The binder, a nanobody, covered a surface of the ribosomal silencing factor RsfS from Gammaproteobacteria where β-strands met a helical segment near the C-terminus. Aromatic and aliphatic side chains made up much of this surface, with several acidic residues among them. All structures and outcomes described here were predicted by computation, and none was measured.

Target sequence: MNSYLRTANNPASHVIETLNDLKAQDVRTLDVSQQSSFTDFMVISTGSSTRHVSAIVDAIVLSAKHRGARVLGVEGQKAAEWVLIDLGDVVVHVMQRTAREFYDLERLWGMGANQQQAV

Starting nanobody sequence: QVQLVESGGGLVQAGGSLRLSCGASGTSSSINIMGWYRQASGKQRELVASIIRSILRYYADSVKGRFTISRDNAKNTVYLQMNSLKPEDTAVYYCKALGPSGGSHFEYWGQGTQVTVSS

Here is the predicted structure of the unmutated complex.
Amino acid sequence: MNSYLRTANNPASHVIETLNDLKAQDVRTLDVSQQSSFTDFMVISTGSSTRHVSAIVDAIVLSAKHRGARVLGVEGQKAAEWVLIDLGDVVVHVMQRTAREFYDLERLWGMGANQQQAV
Amino acid sequence: QVQLVESGGGLVQAGGSLRLSCGASGTSSSINIMGWYRQASGKQRELVASIIRSILRYYADSVKGRFTISRDNAKNTVYLQMNSLKPEDTAVYYCKALGPSGGSHFEYWGQGTQVTVSS
């Protein structure tokens, strides 16, 4: 079984659809279930502005509530530079480019996301 | 400007416990990531644990299950509970903080606190 094919059947799929619909950039999904007891998936994406980040966050929260999923926490929404949305099995990061590069969260967990990228 | 002050280090027998504290002062801004690093004599400084916002926690493999990071948001203080200590845990432990400052980002380190675990 090839681990890079798991994205289509994971709990993050609805989040990824929302991110794509709102034109979020550089969406990356990390399977952190073997590295973290806190969550199973981490979805990291970029918004182009504070307004864009805020719109993406609102859409993710509304989509989760519509599906009957619980939103356990939202942090950073006021500044909209880096917003973290805790959905339980999925944690979503919506970040402006400068914040994403500075905090570099992918380095901490990227090794465990065994995505078969040719690049 | 942010100042970080560590406390709680000391000498302890193998199998014992210590609790490190790190208080951050000099900022009303959010501190987005706080963490603990350690440097044993003659070795490179390594990440031990981080708390990301108030939600995500990361642990190095060498400390998982023995160390717990936590944060008191009201005091801007991060803690590291260290249980089942081993001689290999002997090091200077440093607190680190990352966050926004004046339209940019900052990275600050504490002065360190010595932890010595006797065999």

Numbering is sequential along each chain and follows no antibody scheme. In the starting design, binder N32 and I33 in CDR1 lay against target W82 and Y103. CDR2 stretched from target E75 and L84 on the strands to L108 and W109, while binder L98 and H105 in CDR3 met target F102 and Y103. Each variant carried substitutions in the binder and was compared with the working design, the best one up to that point.

R53->F + G99->Q ranked lower than the starting design. In CDR2, R53 had rested against target E75, W82 and L84 and hydrogen-bonded to the W82 backbone. Phenylalanine kept those neighbours but could not form the bond, and binder N32 also lost its packing against target Y103. The missing bond was a plausible cause, although Q99, which found no stable partner, may have contributed.

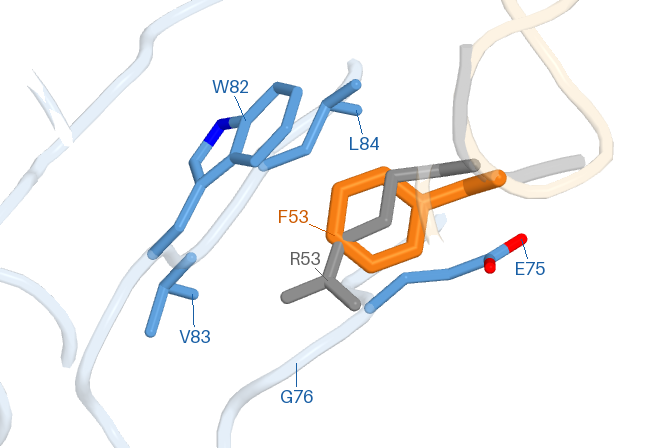
R53->F beside target E75, W82 and L84, with the old side chain in gray, the new one in orange and target residues in blue. Here and below, any dashes link polar atoms that lie close in one sampled model; the text goes by what most predictions agree on, which may be fewer bonds.

S54->G + L56->F was predicted to be severely damaging. S54 had hydrogen-bonded to target E75, and L56 had sat among target F38, M42, L84 and V91. The variant could not be placed reliably on the target, so crowding of this hydrophobic patch by the ring and loosening of CDR2 by glycine remained conjectures.

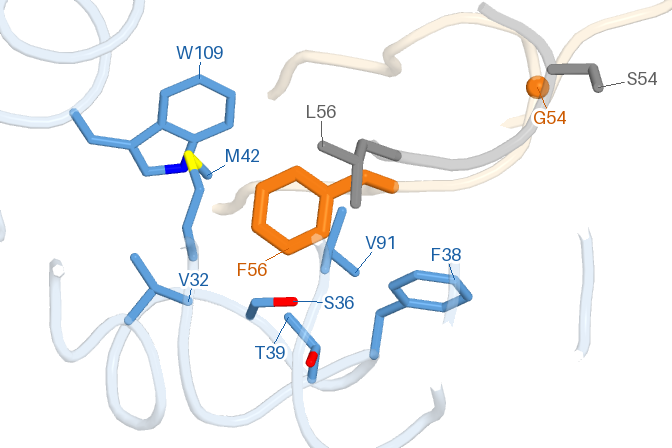
S54->G + L56->F with target F38, M42, V91 and W109.

S28->T + N32->D was predicted to diminish binding. Position 28 stayed off the interface, and D32 reproduced the contacts of asparagine with target W82 and Y103, including the hydrogen bond to Y103. These contacts did not explain the decline, though a charge may have been costly beside the aromatic rings.

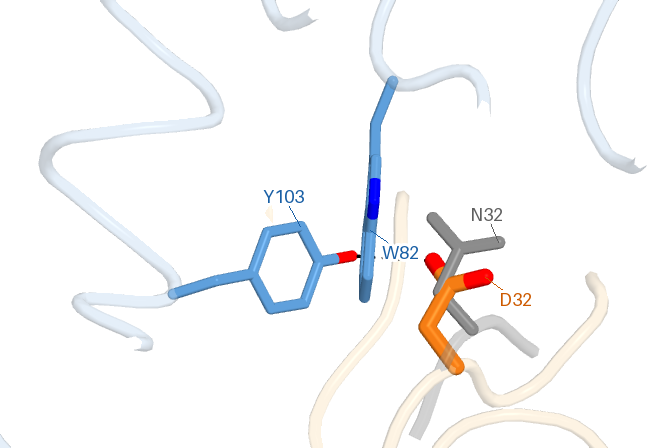
N32->D next to target W82 and Y103.

The variant R53->H + L56->I ranked far lower and gave no dependable model of the complex. Histidine lacks the reach with which arginine had met the target W82 backbone, and isoleucine branches closer to the main chain than leucine. Either change could have disturbed the fit of CDR2 on the strands.

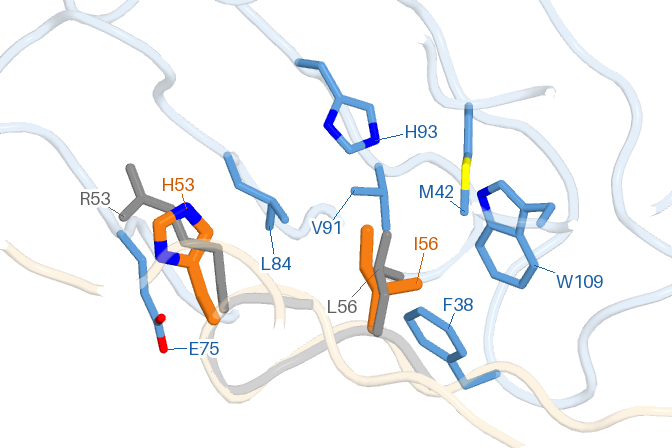
R53->H + L56->I with target F38, M42, E75, L84 and V91.

For R53->P + L98->I, the prediction was sharply diminished binding, with no clear binding mode. Proline removed the arginine's hydrogen-bond donors and probably constrained CDR2. The effect of isoleucine, at the CDR3 position that had faced target F102 and Y103, could not be separated from this.

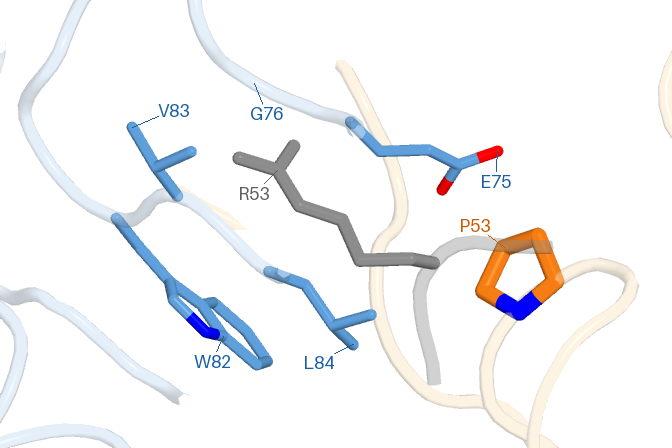
R53->P near target E75, W82 and L84.

I55->F + F106->L was predicted to be tolerated, ranking about level, and was not kept. F55 retained the contacts of isoleucine with target E75, L84 and D86 but lost F38, while residue 106 only grazed target F102 in either form. Position 55 apparently had room for a ring without profiting from it.

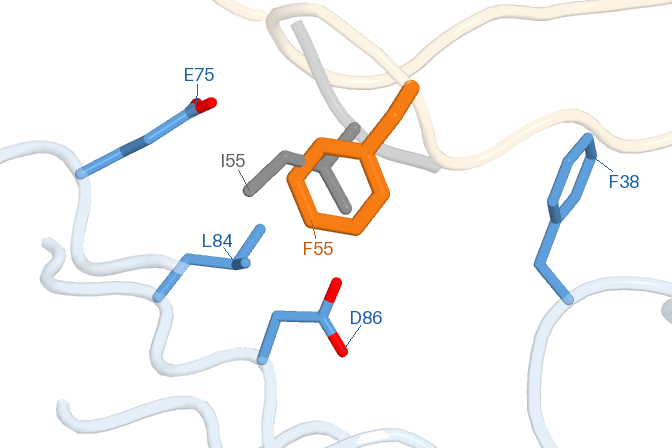
I55->F among target F38, E75, L84 and D86.

I55->L + P100->S ranked higher and became the working design. In CDR3, P100 had only brushed target E81 and Y103, whereas serine hydrogen-bonded to Y103, and binder H105 traded its packing against target Y103 for target A99. L55 kept only target D86 of its former partners, and binder S54 lost hydrogen bonding to target E75. With those CDR2 contacts gone, the new bond to Y103 seemed the likelier source of the gain, but neither substitution was tested alone.

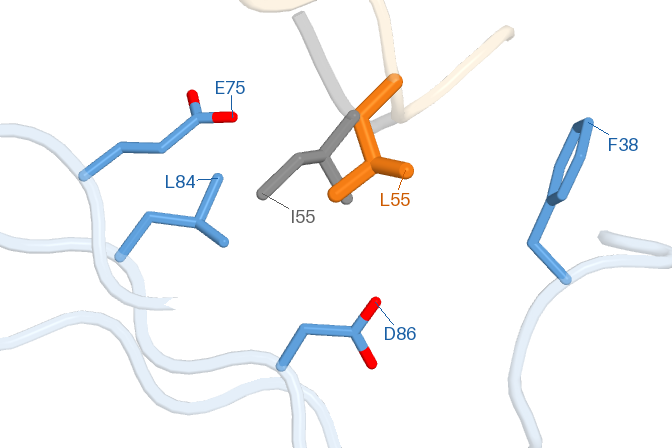
I55->L with target F38, E75, L84 and D86.

I33->W + L98->Y was predicted to be highly damaging. The original aliphatic side chains had fitted against the target's aromatic cluster, I33 on W82 and Y103 and L98 on F102 and Y103. Larger rings may have overfilled that space, although the modelled complex was too uncertain to show it.

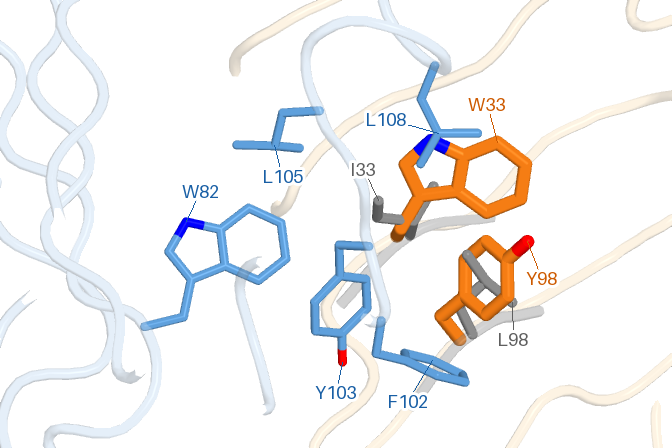
I33->W + L98->Y facing target W82, F102 and Y103.

Y58->W + L98->Y ranked far below the working design. W58 stayed on target W109, adding a hydrogen bond to its backbone and a contact with target Q35, and Y98 still met target F102 and Y103. Binder L56 lost target M42, but the contacts accounted poorly for so large a fall. Tyrosine at 98, shared with the preceding variant, was one suspect.

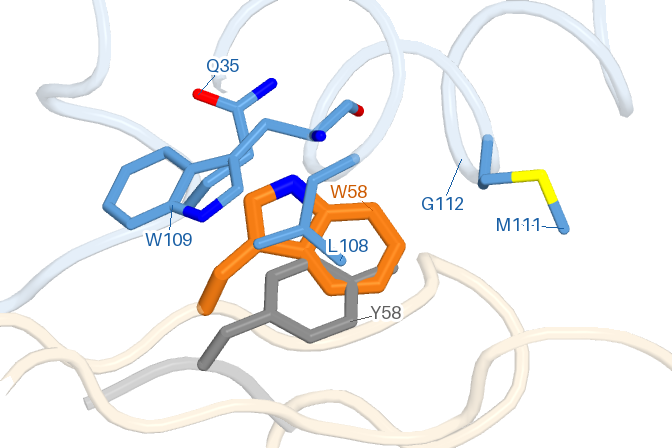
Y58->W beside target Q35, L108 and W109.

With L55->F + L56->N, binding was predicted to diminish. F55 spread across target F38, E75, L84 and D86, but N56 only skimmed target M42, L84 and V91, against which leucine had been seated. Because phenylalanine at 55 had been tolerated earlier, the polar amide on a hydrophobic patch was the more probable cause.

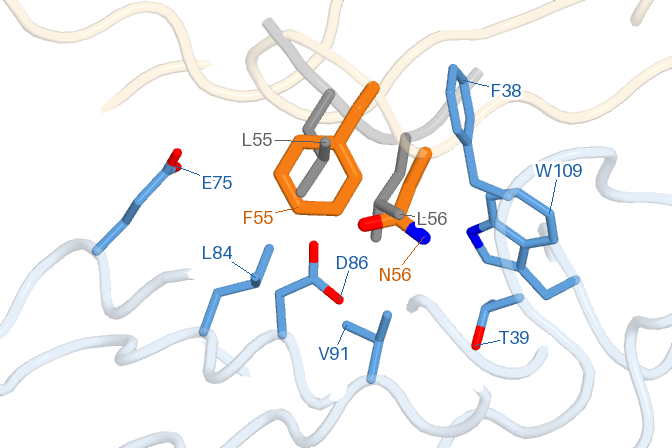
L55->F + L56->N with target F38, E75, L84, D86 and V91.

N32->G + R53->K ranked lower. Glycine gave up the hydrogen bond to target Y103 and most of the packing against W82 and Y103, and binder S100 lost its own bond to Y103. Lysine preserved the bond to the target W82 backbone but not the salt bridge that R53 made with target E75 in the working design. Renewed bonding between binder S54 and E75 evidently did not compensate.

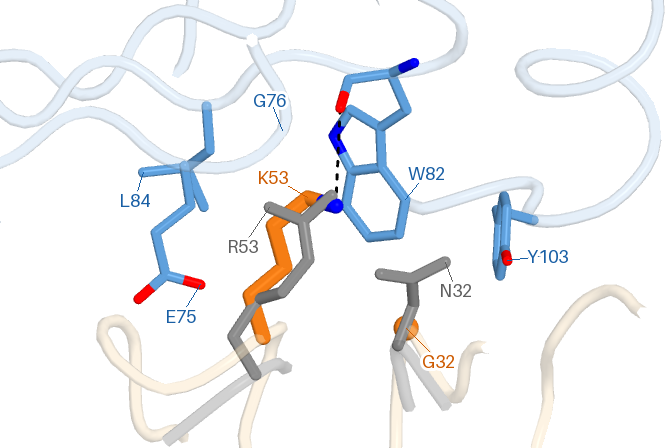
N32->G + R53->K with target E75, W82, L84 and Y103.

I52->A + L56->T was predicted to diminish binding greatly, and the nanobody's position became uncertain. I52 had leaned on target W82, and L56 on target M42, L84 and V91. Shortening both side chains presumably stripped CDR2 of much of its hydrophobic contact.

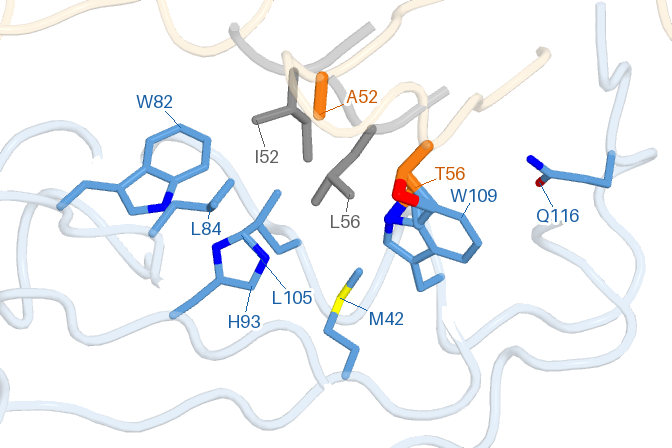
I52->A + L56->T near target M42, W82, L84 and W109.

R53->A + Y58->H ranked much lower. Alanine was left with only a faint contact to target E75, having lost the salt bridge and all interaction with target W82. H58 remained on target W109 as tyrosine had, while binder L56 slipped from target M42. This pattern pointed mainly to the missing arginine, without excluding a cost from histidine.

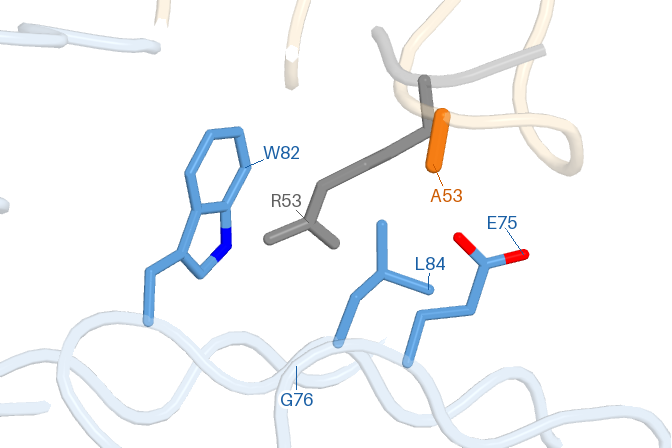
R53->A beside target E75, W82 and L84.

R57->T + Y58->Q was predicted to be advantageous, and both substitutions entered the working design. Q58 held the contact with target W109 and added a hydrogen bond to the backbone of target L108. T57 only brushed target F38, where arginine had packed, yet binder I52 and L56 now both reached W109, and framework residue K64 of the binder bonded to the target Q34 backbone. The smaller side chains may have let CDR2 settle closer to the helical segment.

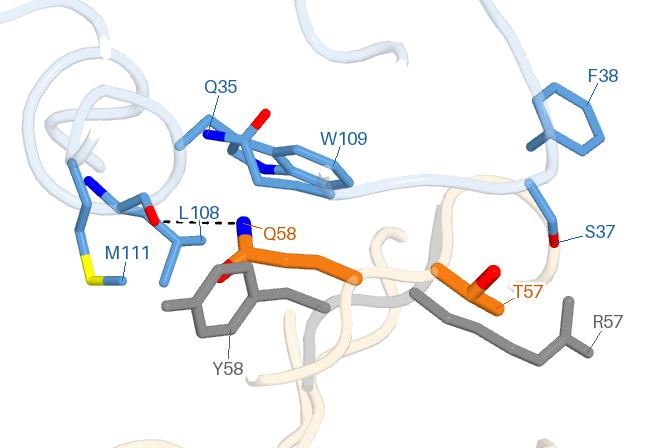
R57->T + Y58->Q with target Q35, F38, L108 and W109.

S28->T + L98->Q ranked about the same and was not carried forward. Position 28 again had no lasting partner, and glutamine lay against target F102 and Y103 as leucine had. This suggested that size and shape mattered more than strict hydrophobicity at binder position 98.

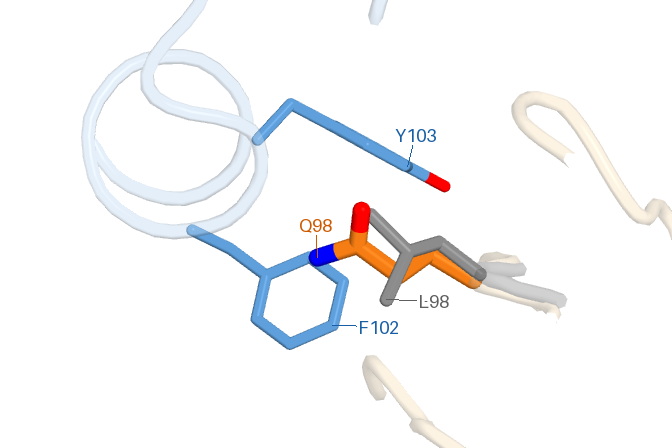
L98->Q against target F102 and Y103.

S54->N + G99->A was predicted to boost binding and replaced the working design. Binder G99 had made only glancing contact with target F102 and Y103, whereas the backbone of alanine hydrogen-bonded to Y103. Binder H105 gained a bond to target T98 and binder L55 reached target L84, while binder I33 and K64 lost target L108 and Q34, respectively. Alanine may have steadied CDR3. Residue 54 had no stable contact before or after, although an indirect contribution remained possible.

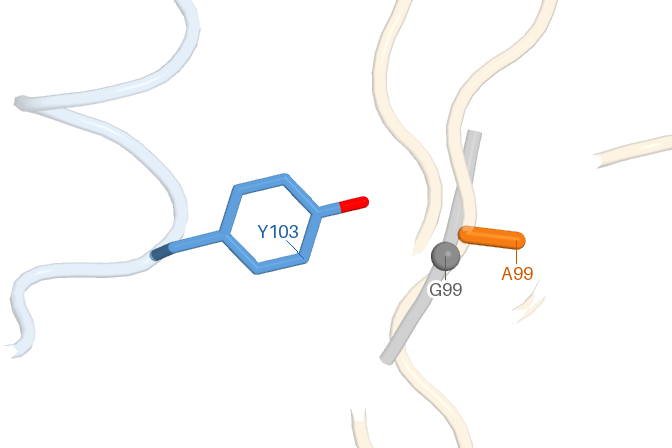
G99->A next to target Y103.

N32->I + Q58->V was predicted to be strongly damaging. I32 still lay on target W82 and Y103, and V58 on target L108 and W109, but the hydrogen bonds to Y103 and the L108 backbone disappeared. Binder R53 also stopped packing against W82. Hydrophobic contact alone seemed unable to replace the amides, though the loss could not be apportioned between them.

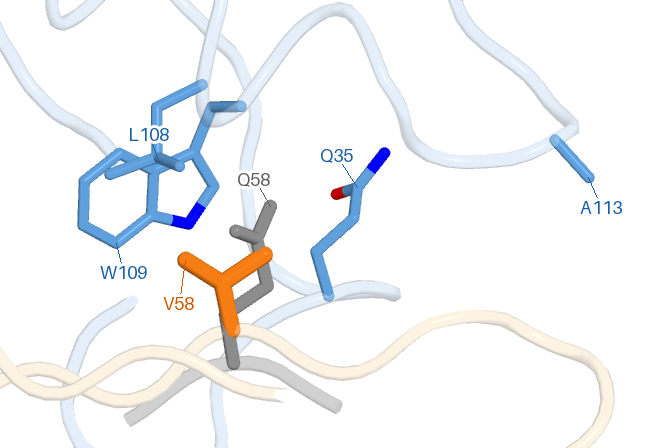
Q58->V beside target Q35, L108 and W109.

S30->R + R53->V ranked far lower, with no trustworthy placement on the target. S30 had been at the fringe of the interface, near target Y103. Valine could supply neither the salt bridge to target E75 nor the side-chain bond to the W82 backbone, a likely cost in view of the other replacements of R53.

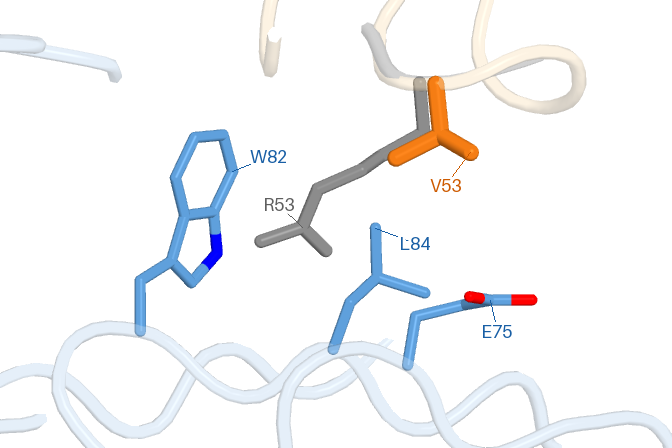
R53->V with target E75, W82 and L84.

Diminished binding was predicted for L55->Y + G103->V. Y55 exchanged packing against target L84 for a hydrogen bond to target D86. In CDR3, valine lost the backbone bond that glycine had made to target E81, and the bonds from binder A99 to target Y103 and from binder H105 to target T98 also went. The loop may have depended on a conformation that glycine adopts more easily.

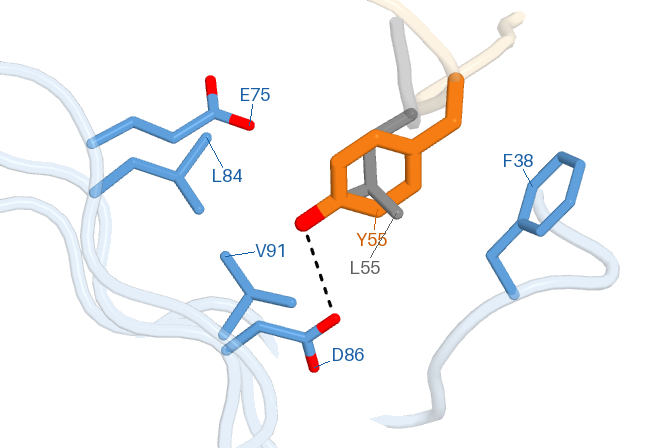
L55->Y among target F38, E75, L84 and D86.

The best design overall carried S54->N + I55->L + R57->T + Y58->Q + G99->A + P100->S. It ranked far higher than the starting nanobody, and its interface was predicted with confidence.

Final sequence: QVQLVESGGGLVQAGGSLRLSCGASGTSSSINIMGWYRQASGKQRELVASIIRNLLTQYADSVKGRFTISRDNAKNTVYLQMNSLKPEDTAVYYCKALASSGGSHFEYWGQGTQVTVSS

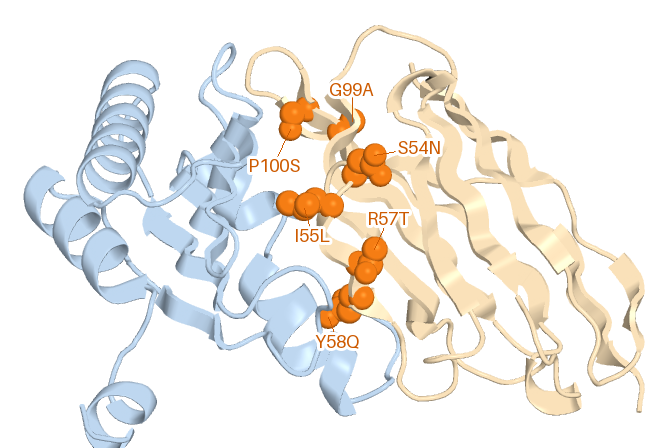
The whole final complex, with the target in pale blue, the binder in pale orange and the side chains that differ from the start as orange spheres.

Taken together, the predictions favored a binder that covered target W82, F102, Y103 and W109 with medium-sized side chains and surrounded them with hydrogen bonds. Because substitutions came in pairs, the preferences at single positions were inferences. In CDR2, the favored residues were arginine at 53, linking target E75 to the W82 backbone, and glutamine at 58, bonding to the target L108 backbone. Aliphatic I52, L55 and L56 of the binder together covered target W82, L84, V91 and W109. Target Y103 was best met by packing from binder I33 and by hydrogen bonds from binder N32, A99 and S100, with leucine or glutamine at 98. Binder G103 and H105 extended the CDR3 contact to target E81, T98 and F102.

The predictions disfavored every variant that replaced binder N32, R53 or L56, even with a close chemical relative. They also argued against large rings at 33 and 98, against tryptophan, histidine or valine at 58, and against valine at binder position 103. Extra contact from a bulkier side chain was not enough to raise a design's rank, whereas each gain came with a new hydrogen bond from a small or flexible residue to target Y103 or the L108 backbone.